User: The target is the divalent-cation tolerance protein CutA from Pseudomonadota: MSNYKLLYITCGSKLEANKIGKFLVKNKLAACTNIIPNIQSIFKWNNKVKSSKEYILIGKTQKKNIKKIIKSVKSQHSYDCPCILFFNIHSGSNTFLKWISNNS

The starting antibody Fv, numbered sequentially along each chain, is: VH: EVQLVESGGGLVQPKGSLKLSCATSGFTFSQYVMHWVRQAPGKDLEWVARISSKPSDYATYYAASVKDRITISRDDSQSMLYLEMNSLRSEDTAMYYCVRAPSDRNSLVLGFWGQGTTLTVSS VL: EIQMTQTTSSLSASLGDRVTISCRASQDIDGEVNWYQQQPDGAVKLLIYYAKKLFSGVPSRFSGSGSGTDYSLTITNLEQEDIATYFCQQRFTASLTFGGGTKLEIK

Here is the predicted structure of the unmutated complex.
């Protein structure tokens, strides 16, 4: 039942991950973001298994930002159907959780 | 191979309505994001609207300048893109281009362009 | 609102020349710029996307460069078919704003 959410976005390039990560922090939609580069994604498209290189953008945010994050990221994301997921942060250090609240 | 052919342009009166069409061929239409871009005589290109693919549930996005007067739509069974325009103004006089994104991973890139159709709003 | 400025509206050059067309964004756009060619008859083609990536079927004499707010399109070995107007466009925001264009003429 935590108010805190871990944001998970996949991006097609380092430039896109940087752009969206900076946008989220600048607009206080995420307290901070992290980029995991050069991941291999495996998925099914048109009944065939495909592979491609991607980037994971991780963000720390609050429940109140979910709708605005989805709307603003979808409008600027290069993918037609971008992965935008939120995971509950069950618990964390109190000082860091307060920091997320103050910066998002 | 990829073909985009616009039609439905012409002369209309102010406050009138018009529906532009784009017939497409040479690709699986339902899998691509489609755009409309316009250019007034002697002016800059201006992005107007886009509509997402079937996998993305046909989400639509509009330029602020045309919001509430324009509707983008598509008919995947006929491979047709549409732009319905209401309450036309002289500022809407332009060449209108149908544009396909190059891929589902470059949906904001204006990859393939039709030849355009001209809309003139008379006074 | 991001504005894209092409200060040179018209350019004259000779066949075989190297020309550079400039585009400036009103803010840092981190390489999120595309370049388009519009023929005199109105036909439009994508040339370059993400500042430097050459689109399929575009001759290698076209190239893009730049970073931050300043971007360029370079054409080498200028040919007659290169007579066109060239537009930059930002894709950094959803507004997808175009520059004013640079008309290239031979001679």
């Amino acid at each position: 039942m935590s108010n805190y959410k871990l944001l998970y976005i996949t991006c097609g390039s380092k430039l896109e991950a940087n752009k969206i990560g900076k946008f989220l922090v600048k607009n206080k939609l995420a307290a901070c973001t992290n980029i995991i580069p050069n991941i291999q994604s495996i998925f099914k498209w048109n009944n065939k298994v495909k592979s491609s290189k991607e980037y994971i953008l991780i963000g720390k945010t609050q429940k109140k930002n979910i709708k605005k994050i989805i709307k603003s990221v979808k409008s600027q994301h290069s993918y037609d159907c971008p992965c935008i997921l939120f995971f509950n942060i069950h618990s964390g250090s109190n000082t860091f959780l307060k920091w997320i609240s103050n910066n998002s | 191979e990829v073909q985009l052919v616009e039609s439905g342009g012409g002369l209309v009166q102010p406050k009138g309505s018009l529906k532009l069409s784009c017939a497409t061929s040479g690709f699986t239409f339902s899998q691509y994001v489609m755009h409309w871009v316009r250019q007034a005589p002697g002016k800059d290109l201006e992005w107007v609207a886009r509509i997402s693919s079937k996998p993305s549930d046909y989400a639509t996005y509009y330029a602020a300048s045309v919001k509430d007067r324009i509707t983008i739509s598509r008919d995947d069974s006929q491979s047709m893109l549409y732009l319905e325009m209401n309450s036309l103004r002289s500022e809407d006089t332009a060449m209108y281009y149908c544009v396909r994104a190059p891929s589902d991973r470059n949906s904001l890139v204006l990859g393939f362009w039709g030849q355009g159709t001209t809309l003139t709003v008379s006074s | 609102e991001i504005q894209m400025t092409q200060t040179t509206s018209s350019l004259s050059a000779s066949l075989g020349d190297r020309v550079t067309i400039s585009c400036r964004a009103s803010q840092d756009i981190d390489g999120e710029v595309n370049w388009y060619q519009q023929q005199p008859d109105g036909a439009v083609k994508l040339l370059i996307y993400y500042a430097k990536k050459l689109f399929s079927g575009v001759p290698s004499r076209f190239s893009g460069s730049g970073s931050g707010t300043d971007y360029s399109l370079t054409i080498t070995n200028l040919e007659q078919e290169d007579i066109a107007t060239y537009f930059c466009q930002q894709r950094f925001t959803a507004s997808l704003t175009f520059g004013g264009g640079t008309k290239l003429e031979i001679k």

Reply: All structures and binding outcomes here are computed predictions, not assay measurements.

User: With H: and L: marking the heavy and light chains, and target residues unprefixed, give me a call on H:L108E: keep, cut, or indifferent?

Reply: Cut; predicted binding worsens. H:L108 in CDR-H3 rests against Q76 on a target helix. The mutant has no reliable pose, but charged glutamate may substitute poorly for that nonpolar packing.

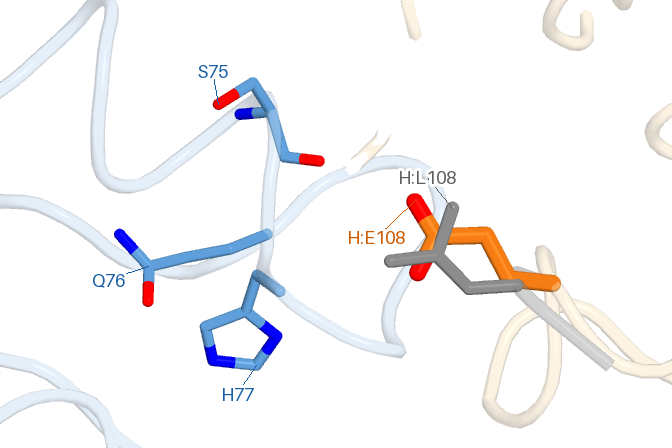
H:L108E beside S75, Q76 and H77, with the old side chain gray, the new one orange and target residues blue. Each close-up shows one of several predicted models, with close polar atoms joined by dashes; the description keeps to bonds found in a majority of the models.

User: Predict the consequence of H:V33R+H:S52L for target engagement.

Reply: Probably much weaker engagement. H:V33 in CDR-H1 lies against D80, which H:S52 in CDR-H2 only grazes. Two larger side chains may crowd this target loop, though the mutant cannot be placed confidently.

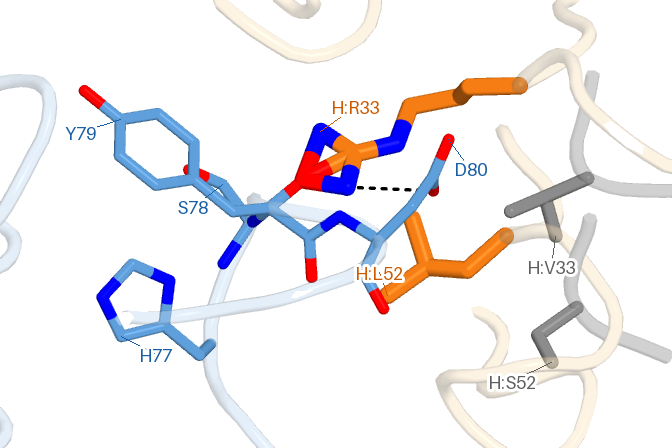
H:V33R+H:S52L near S78, Y79 and D80.

User: Compare H:R50A+H:D104S with the current lead: which binds more tightly?

Reply: The lead, by a wide predicted margin. H:R50 in CDR-H2 hydrogen-bonds to the S75 backbone, and H:D104 in CDR-H3 pairs backbones with D80. Alanine cannot replace arginine's bond, but the pose is uncertain and either mutation could be responsible.

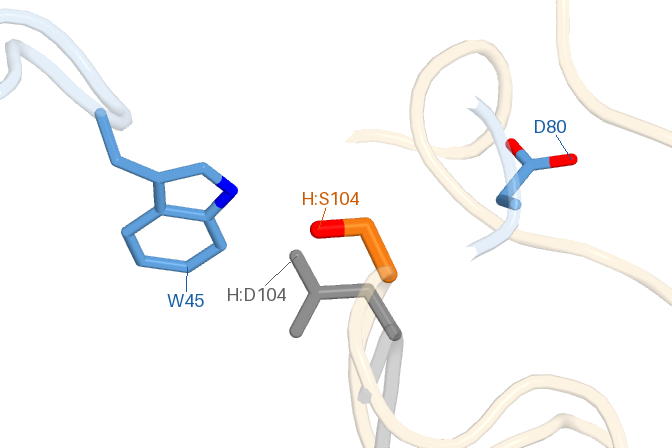
H:D104S beside W45 and D80.

User: Keep, cut, or indifferent on H:R105K+L:F92Y?

Reply: Indifferent; predicted binding is flat, so the starting design stays. In CDR-H3, lysine retains arginine's E54 salt bridge, Y79 packing and backbone bond to S78, but loses F43 packing and hydrogen bonds to target S52 and Y79. In CDR-L3, tyrosine stays against K19 and adds a backbone hydrogen bond to it, while the like charges of L:R91 and K19 separate. Gains and losses may cancel.

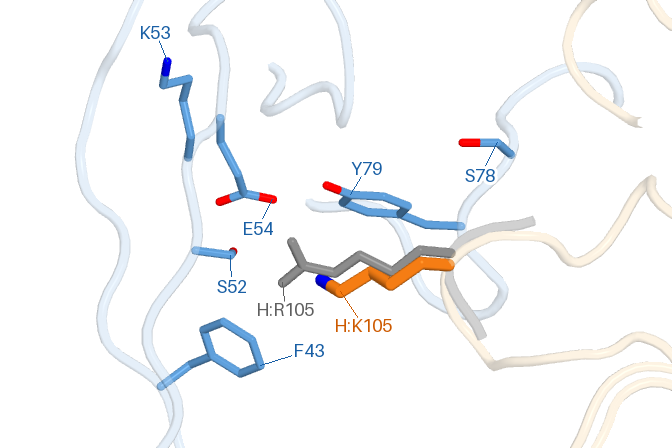
H:R105K among target residues F43, S52, E54 and Y79.

User: What would H:S53T+H:S56L do to engagement?

Reply: Probably weaken it greatly. Both CDR-H2 serines hydrogen-bond to D80, and H:S56 also bonds to the backbone of D80 and C81. No dependable pose emerges. Leucine lacks a hydroxyl and threonine adds bulk, so either might disturb this polar network.

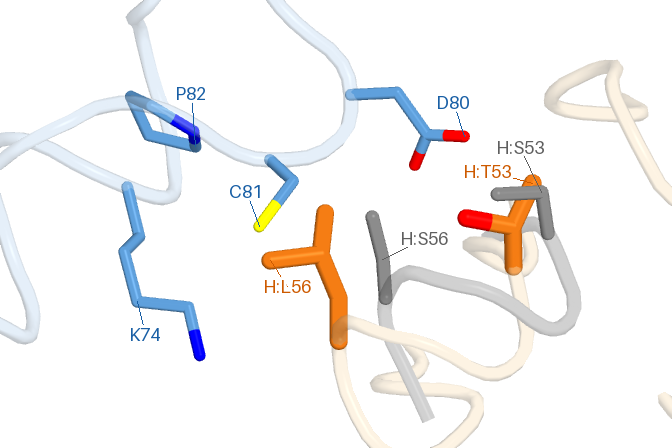
H:S53T+H:S56L laid onto the earlier design's pose, near D80, C81 and P82.

User: Which binds more tightly, the H:S107V mutant or the current lead?

Reply: The mutant is predicted to, and becomes the lead. This CDR-H3 serine touches D80 and bonds to the S78 backbone through both its hydroxyl and its main chain. Valine keeps the main-chain bond and nestles against S78, Y79 and D80, while H:D104 gains contact with W45. Filling this space appears to be worth more than the hydroxyl.

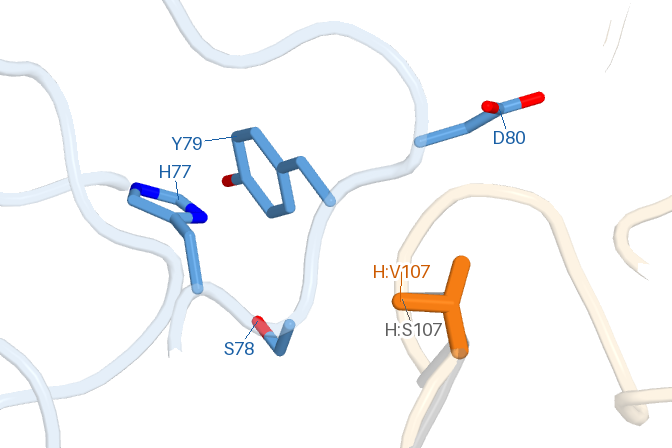
H:S107V beside S78, Y79 and D80.

User: Give me a call on H:R50T+H:V107L.

Reply: Cut; predicted binding falls sharply, with no trustworthy pose. In the current lead, H:R50 reaches the backbone of K74 and S75, probably too far for threonine. Leucine may also overfill valine's space, but the effects cannot be separated.

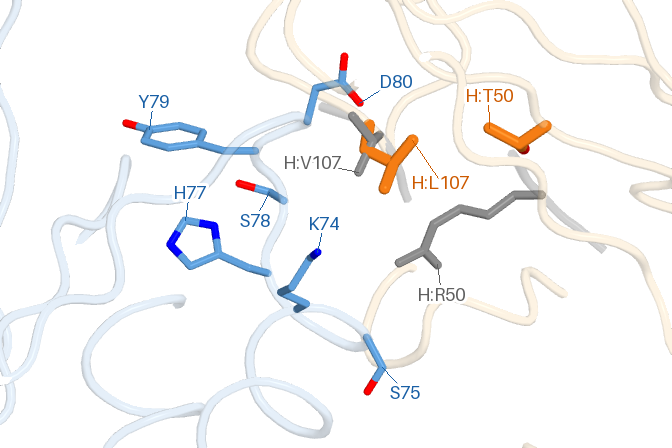
H:R50T+H:V107L near K74, S75, S78 and Y79.

User: Predict the consequence of H:V107P.

Reply: Probably far weaker engagement. Valine pairs backbones with S78, whereas proline lacks an amide hydrogen and restricts the loop's shape. That could disrupt the pairing, although the mutant's placement is unresolved.

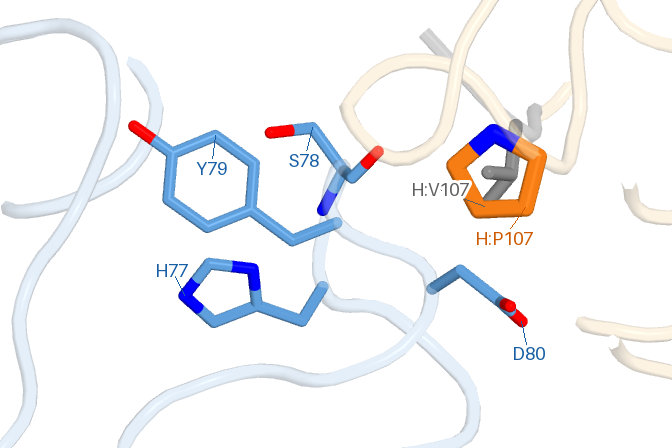
H:V107P beside S78, Y79 and D80.

User: How does H:S52I+H:P55M compare with the current lead?

Reply: The lead is predicted to bind more tightly. In CDR-H2, H:S52 only brushes D80 and H:P55 only brushes C81. Isoleucine and methionine make fuller contact with those residues, but framework residue H:Y61 loses its packing against K74. The added bulk may shift the fit unfavorably.

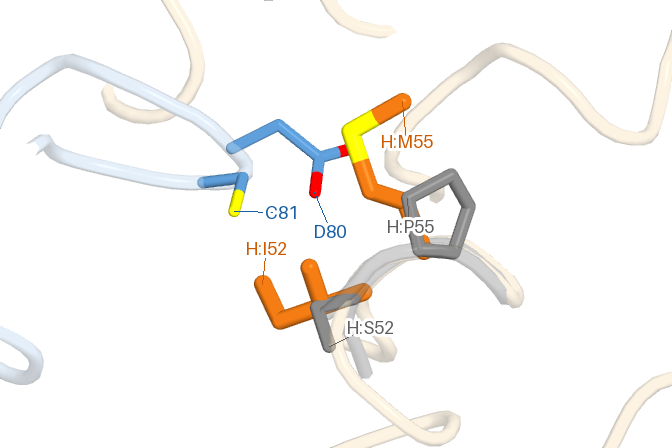
H:S52I+H:P55M beside D80 and C81.

User: Keep, cut, or indifferent on H:V107N?

Reply: Cut; predicted binding is far worse, and the mutant has no convincing pose. Asparagine is polar and branches farther out than valine, which may spoil the fit against S78, Y79 and D80. Since serine is tolerated, polarity alone is an unlikely explanation.

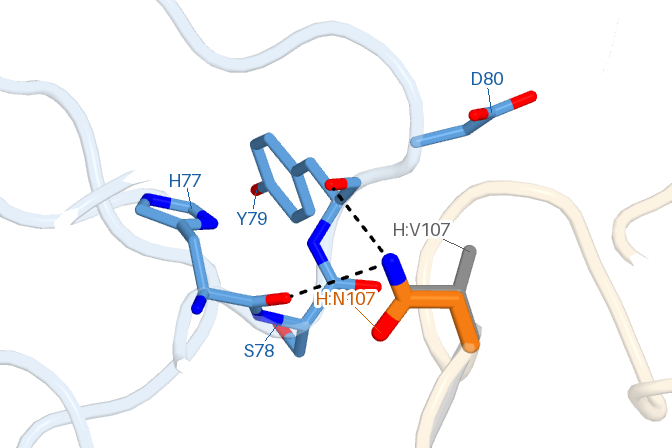
H:V107N beside S78, Y79 and D80.

User: What would H:V107N+L:F92Y do to engagement?

Reply: It is expected to weaken it greatly. The lead has valine against S78, Y79 and D80 and phenylalanine against K19, while the mutant's contacts are uncertain. Asparagine alone could account for the loss, and tyrosine offers no evident rescue.

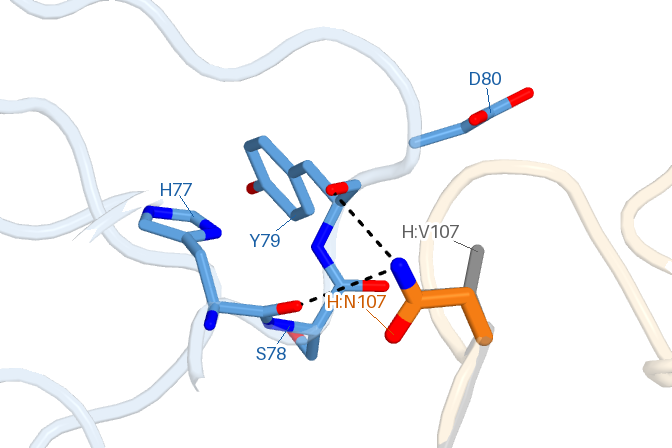
The H:V107N mutation of this pair, near H77, S78, Y79 and D80.

User: Which binds more tightly, H:V107N+L:R91A or the current lead?

Reply: The lead, by a large computed margin. L:R91 in CDR-L3 only skims K19 and S78, and the mutant cannot be positioned reliably. Removing a positive charge near K19 apparently cannot offset asparagine at H:107, and alanine's own effect remains unknown.

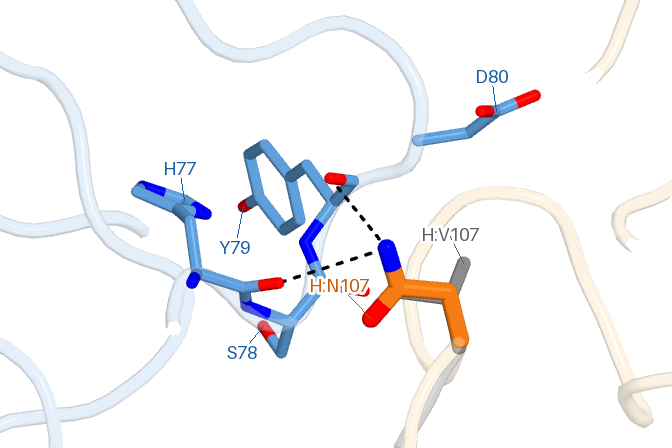
H:V107N with the target loop from H77 to D80.

User: Give me a call on H:V33R+L:D30E.

Reply: Cut; modelled binding worsens. Arginine trades valine's packing against D80 for a salt bridge, and glutamate in CDR-L1 keeps aspartate's salt bridge with K22. H:S56 gains contact with C81 but loses its hydrogen bond to D80, and H:R105 loses its backbone bond to S78. The new charge pair may come at the expense of the existing network, though neither mutation is isolated.

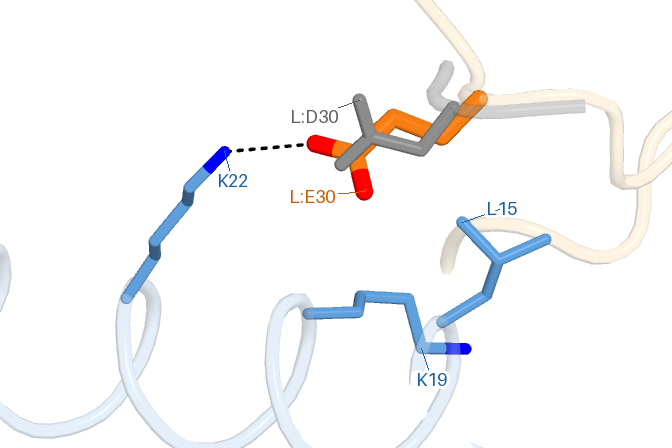
L:D30E near L15, K19 and K22.

User: Predict the consequence of H:S52K+H:D104H.

Reply: Probably stronger engagement, and this mutant becomes the lead. Where serine hardly reaches D80, lysine lies along it and hydrogen-bonds to the backbone of K74 and D80. Histidine preserves aspartate's W45 contact and backbone pairing with D80. H:Q31 in CDR-H1 also meets W45, while the H:Y61 contact with K74 and the H:R105 bond to Y79 disappear. A flexible amine reaching backbone carbonyls is a plausible benefit, but either mutation could contribute.

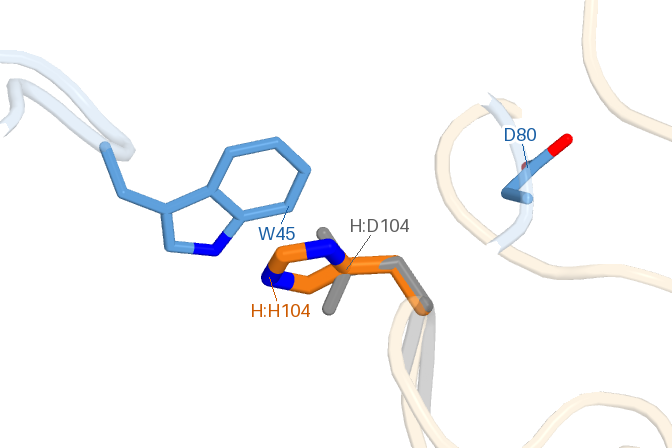
H:D104H beside W45 and D80.

User: Compare H:R105G with the current lead.

Reply: The lead is predicted to bind far more tightly. Glycine keeps only the backbone bond to S78, giving up the E54 salt bridge, the hydrogen bond to target S52 and packing against F43 and Y79. Together with the lysine mutant, this suggests that a long, positive side chain anchors the loop.

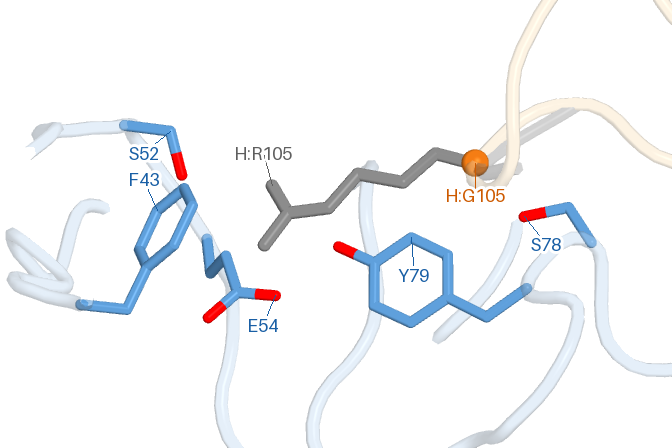
H:R105G among target residues F43, S52, E54 and Y79.

User: Keep, cut, or indifferent on H:K52R+L:E32Y?

Reply: Cut; predicted binding worsens. Arginine keeps lysine's bonds to the target backbone and adds one at Y79, but no longer lies against D80. In CDR-L1, tyrosine extends glutamate's K19 contact to L15 and bonds to the E16 backbone. H:R105 regains its Y79 bond, L:F92 gains a backbone bond to K19, and L:D30 loses its K22 salt bridge. With so much gained, the contacts do not clearly explain the decline.

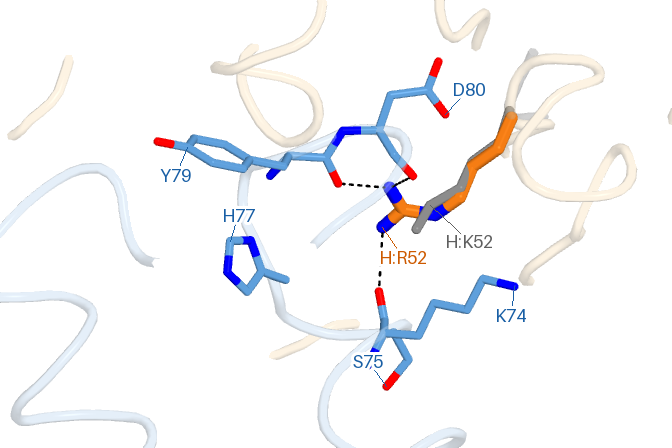
H:K52R near K74, Y79 and D80.

User: What would H:S53Y+H:L108I do to engagement?

Reply: The prediction is much weaker engagement, with no settled pose. H:S53 bonds to D80 through both backbone and hydroxyl, where a tyrosine ring may not fit. Isoleucine's different branching could also disturb leucine's contact with Q76.

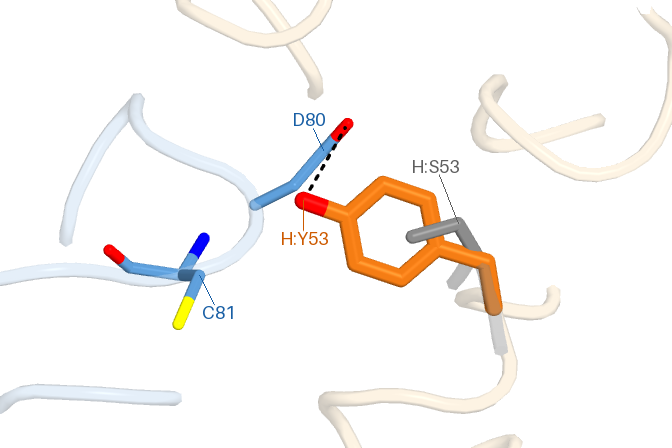
H:S53Y beside D80 and C81.

User: Which binds more tightly, L:E32F+L:R91M or the current lead?

Reply: The mutant is predicted to, and becomes the lead. Glutamate touches only K19, whereas phenylalanine spreads over L15, E16 and K19 on a target helix. Arginine grazes K19 and S78, and neutral methionine grazes just K19. L:F92 gains a backbone bond to K19, while the L:D30 salt bridge with K22 is lost. Broader packing and less positive charge near K19 may both help.

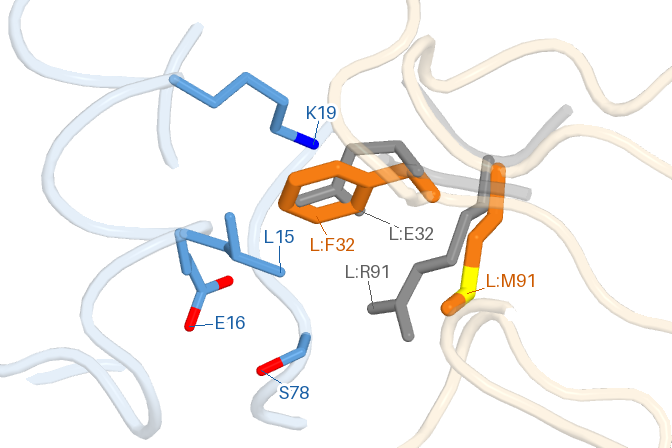
L:E32F+L:R91M near L15, E16, K19 and S78.

User: Which design ranks best overall?

Reply: The one carrying H:S52K+H:D104H+H:S107V+L:E32F+L:R91M, which has a confidently modelled interface and is predicted to bind far better than the start: VH: EVQLVESGGGLVQPKGSLKLSCATSGFTFSQYVMHWVRQAPGKDLEWVARIKSKPSDYATYYAASVKDRITISRDDSQSMLYLEMNSLRSEDTAMYYCVRAPSHRNVLVLGFWGQGTTLTVSS VL: EIQMTQTTSSLSASLGDRVTISCRASQDIDGFVNWYQQQPDGAVKLLIYYAKKLFSGVPSRFSGSGSGTDYSLTITNLEQEDIATYFCQQMFTASLTFGGGTKLEIK

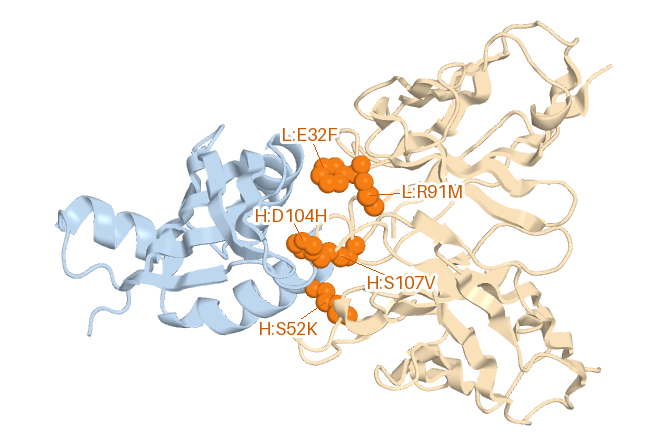
The final complex, with the target pale blue, the binder pale orange and side chains that differ from the start as orange spheres.

User: What does this target want from a binder?

Reply: The predictions favor a close fit around the S78 to D80 loop. CDR-H3 pairs backbones with it, with compact valine at H:107, a long, positive side chain at H:105 reaching E54, and leucine at H:108 against Q76. The favored design also surrounds D80 with valine at H:33, serines at H:53 and H:56 and lysine at H:52, while H:R50 reaches the S75 backbone. On the light chain, it combines phenylalanine at L:32 and L:92 with a neutral L:91 near K19. Outside H:105, H:107 and H:108, these preferences rest on paired mutations and are less certain.

The predictions disfavor proline or asparagine at H:107, glycine at H:105 and glutamate at H:108, along with pairs that shorten H:R50 or add bulk at H:33, H:53 or H:56. An extra contact is no guarantee of better predicted binding, especially when it disturbs the network around D80.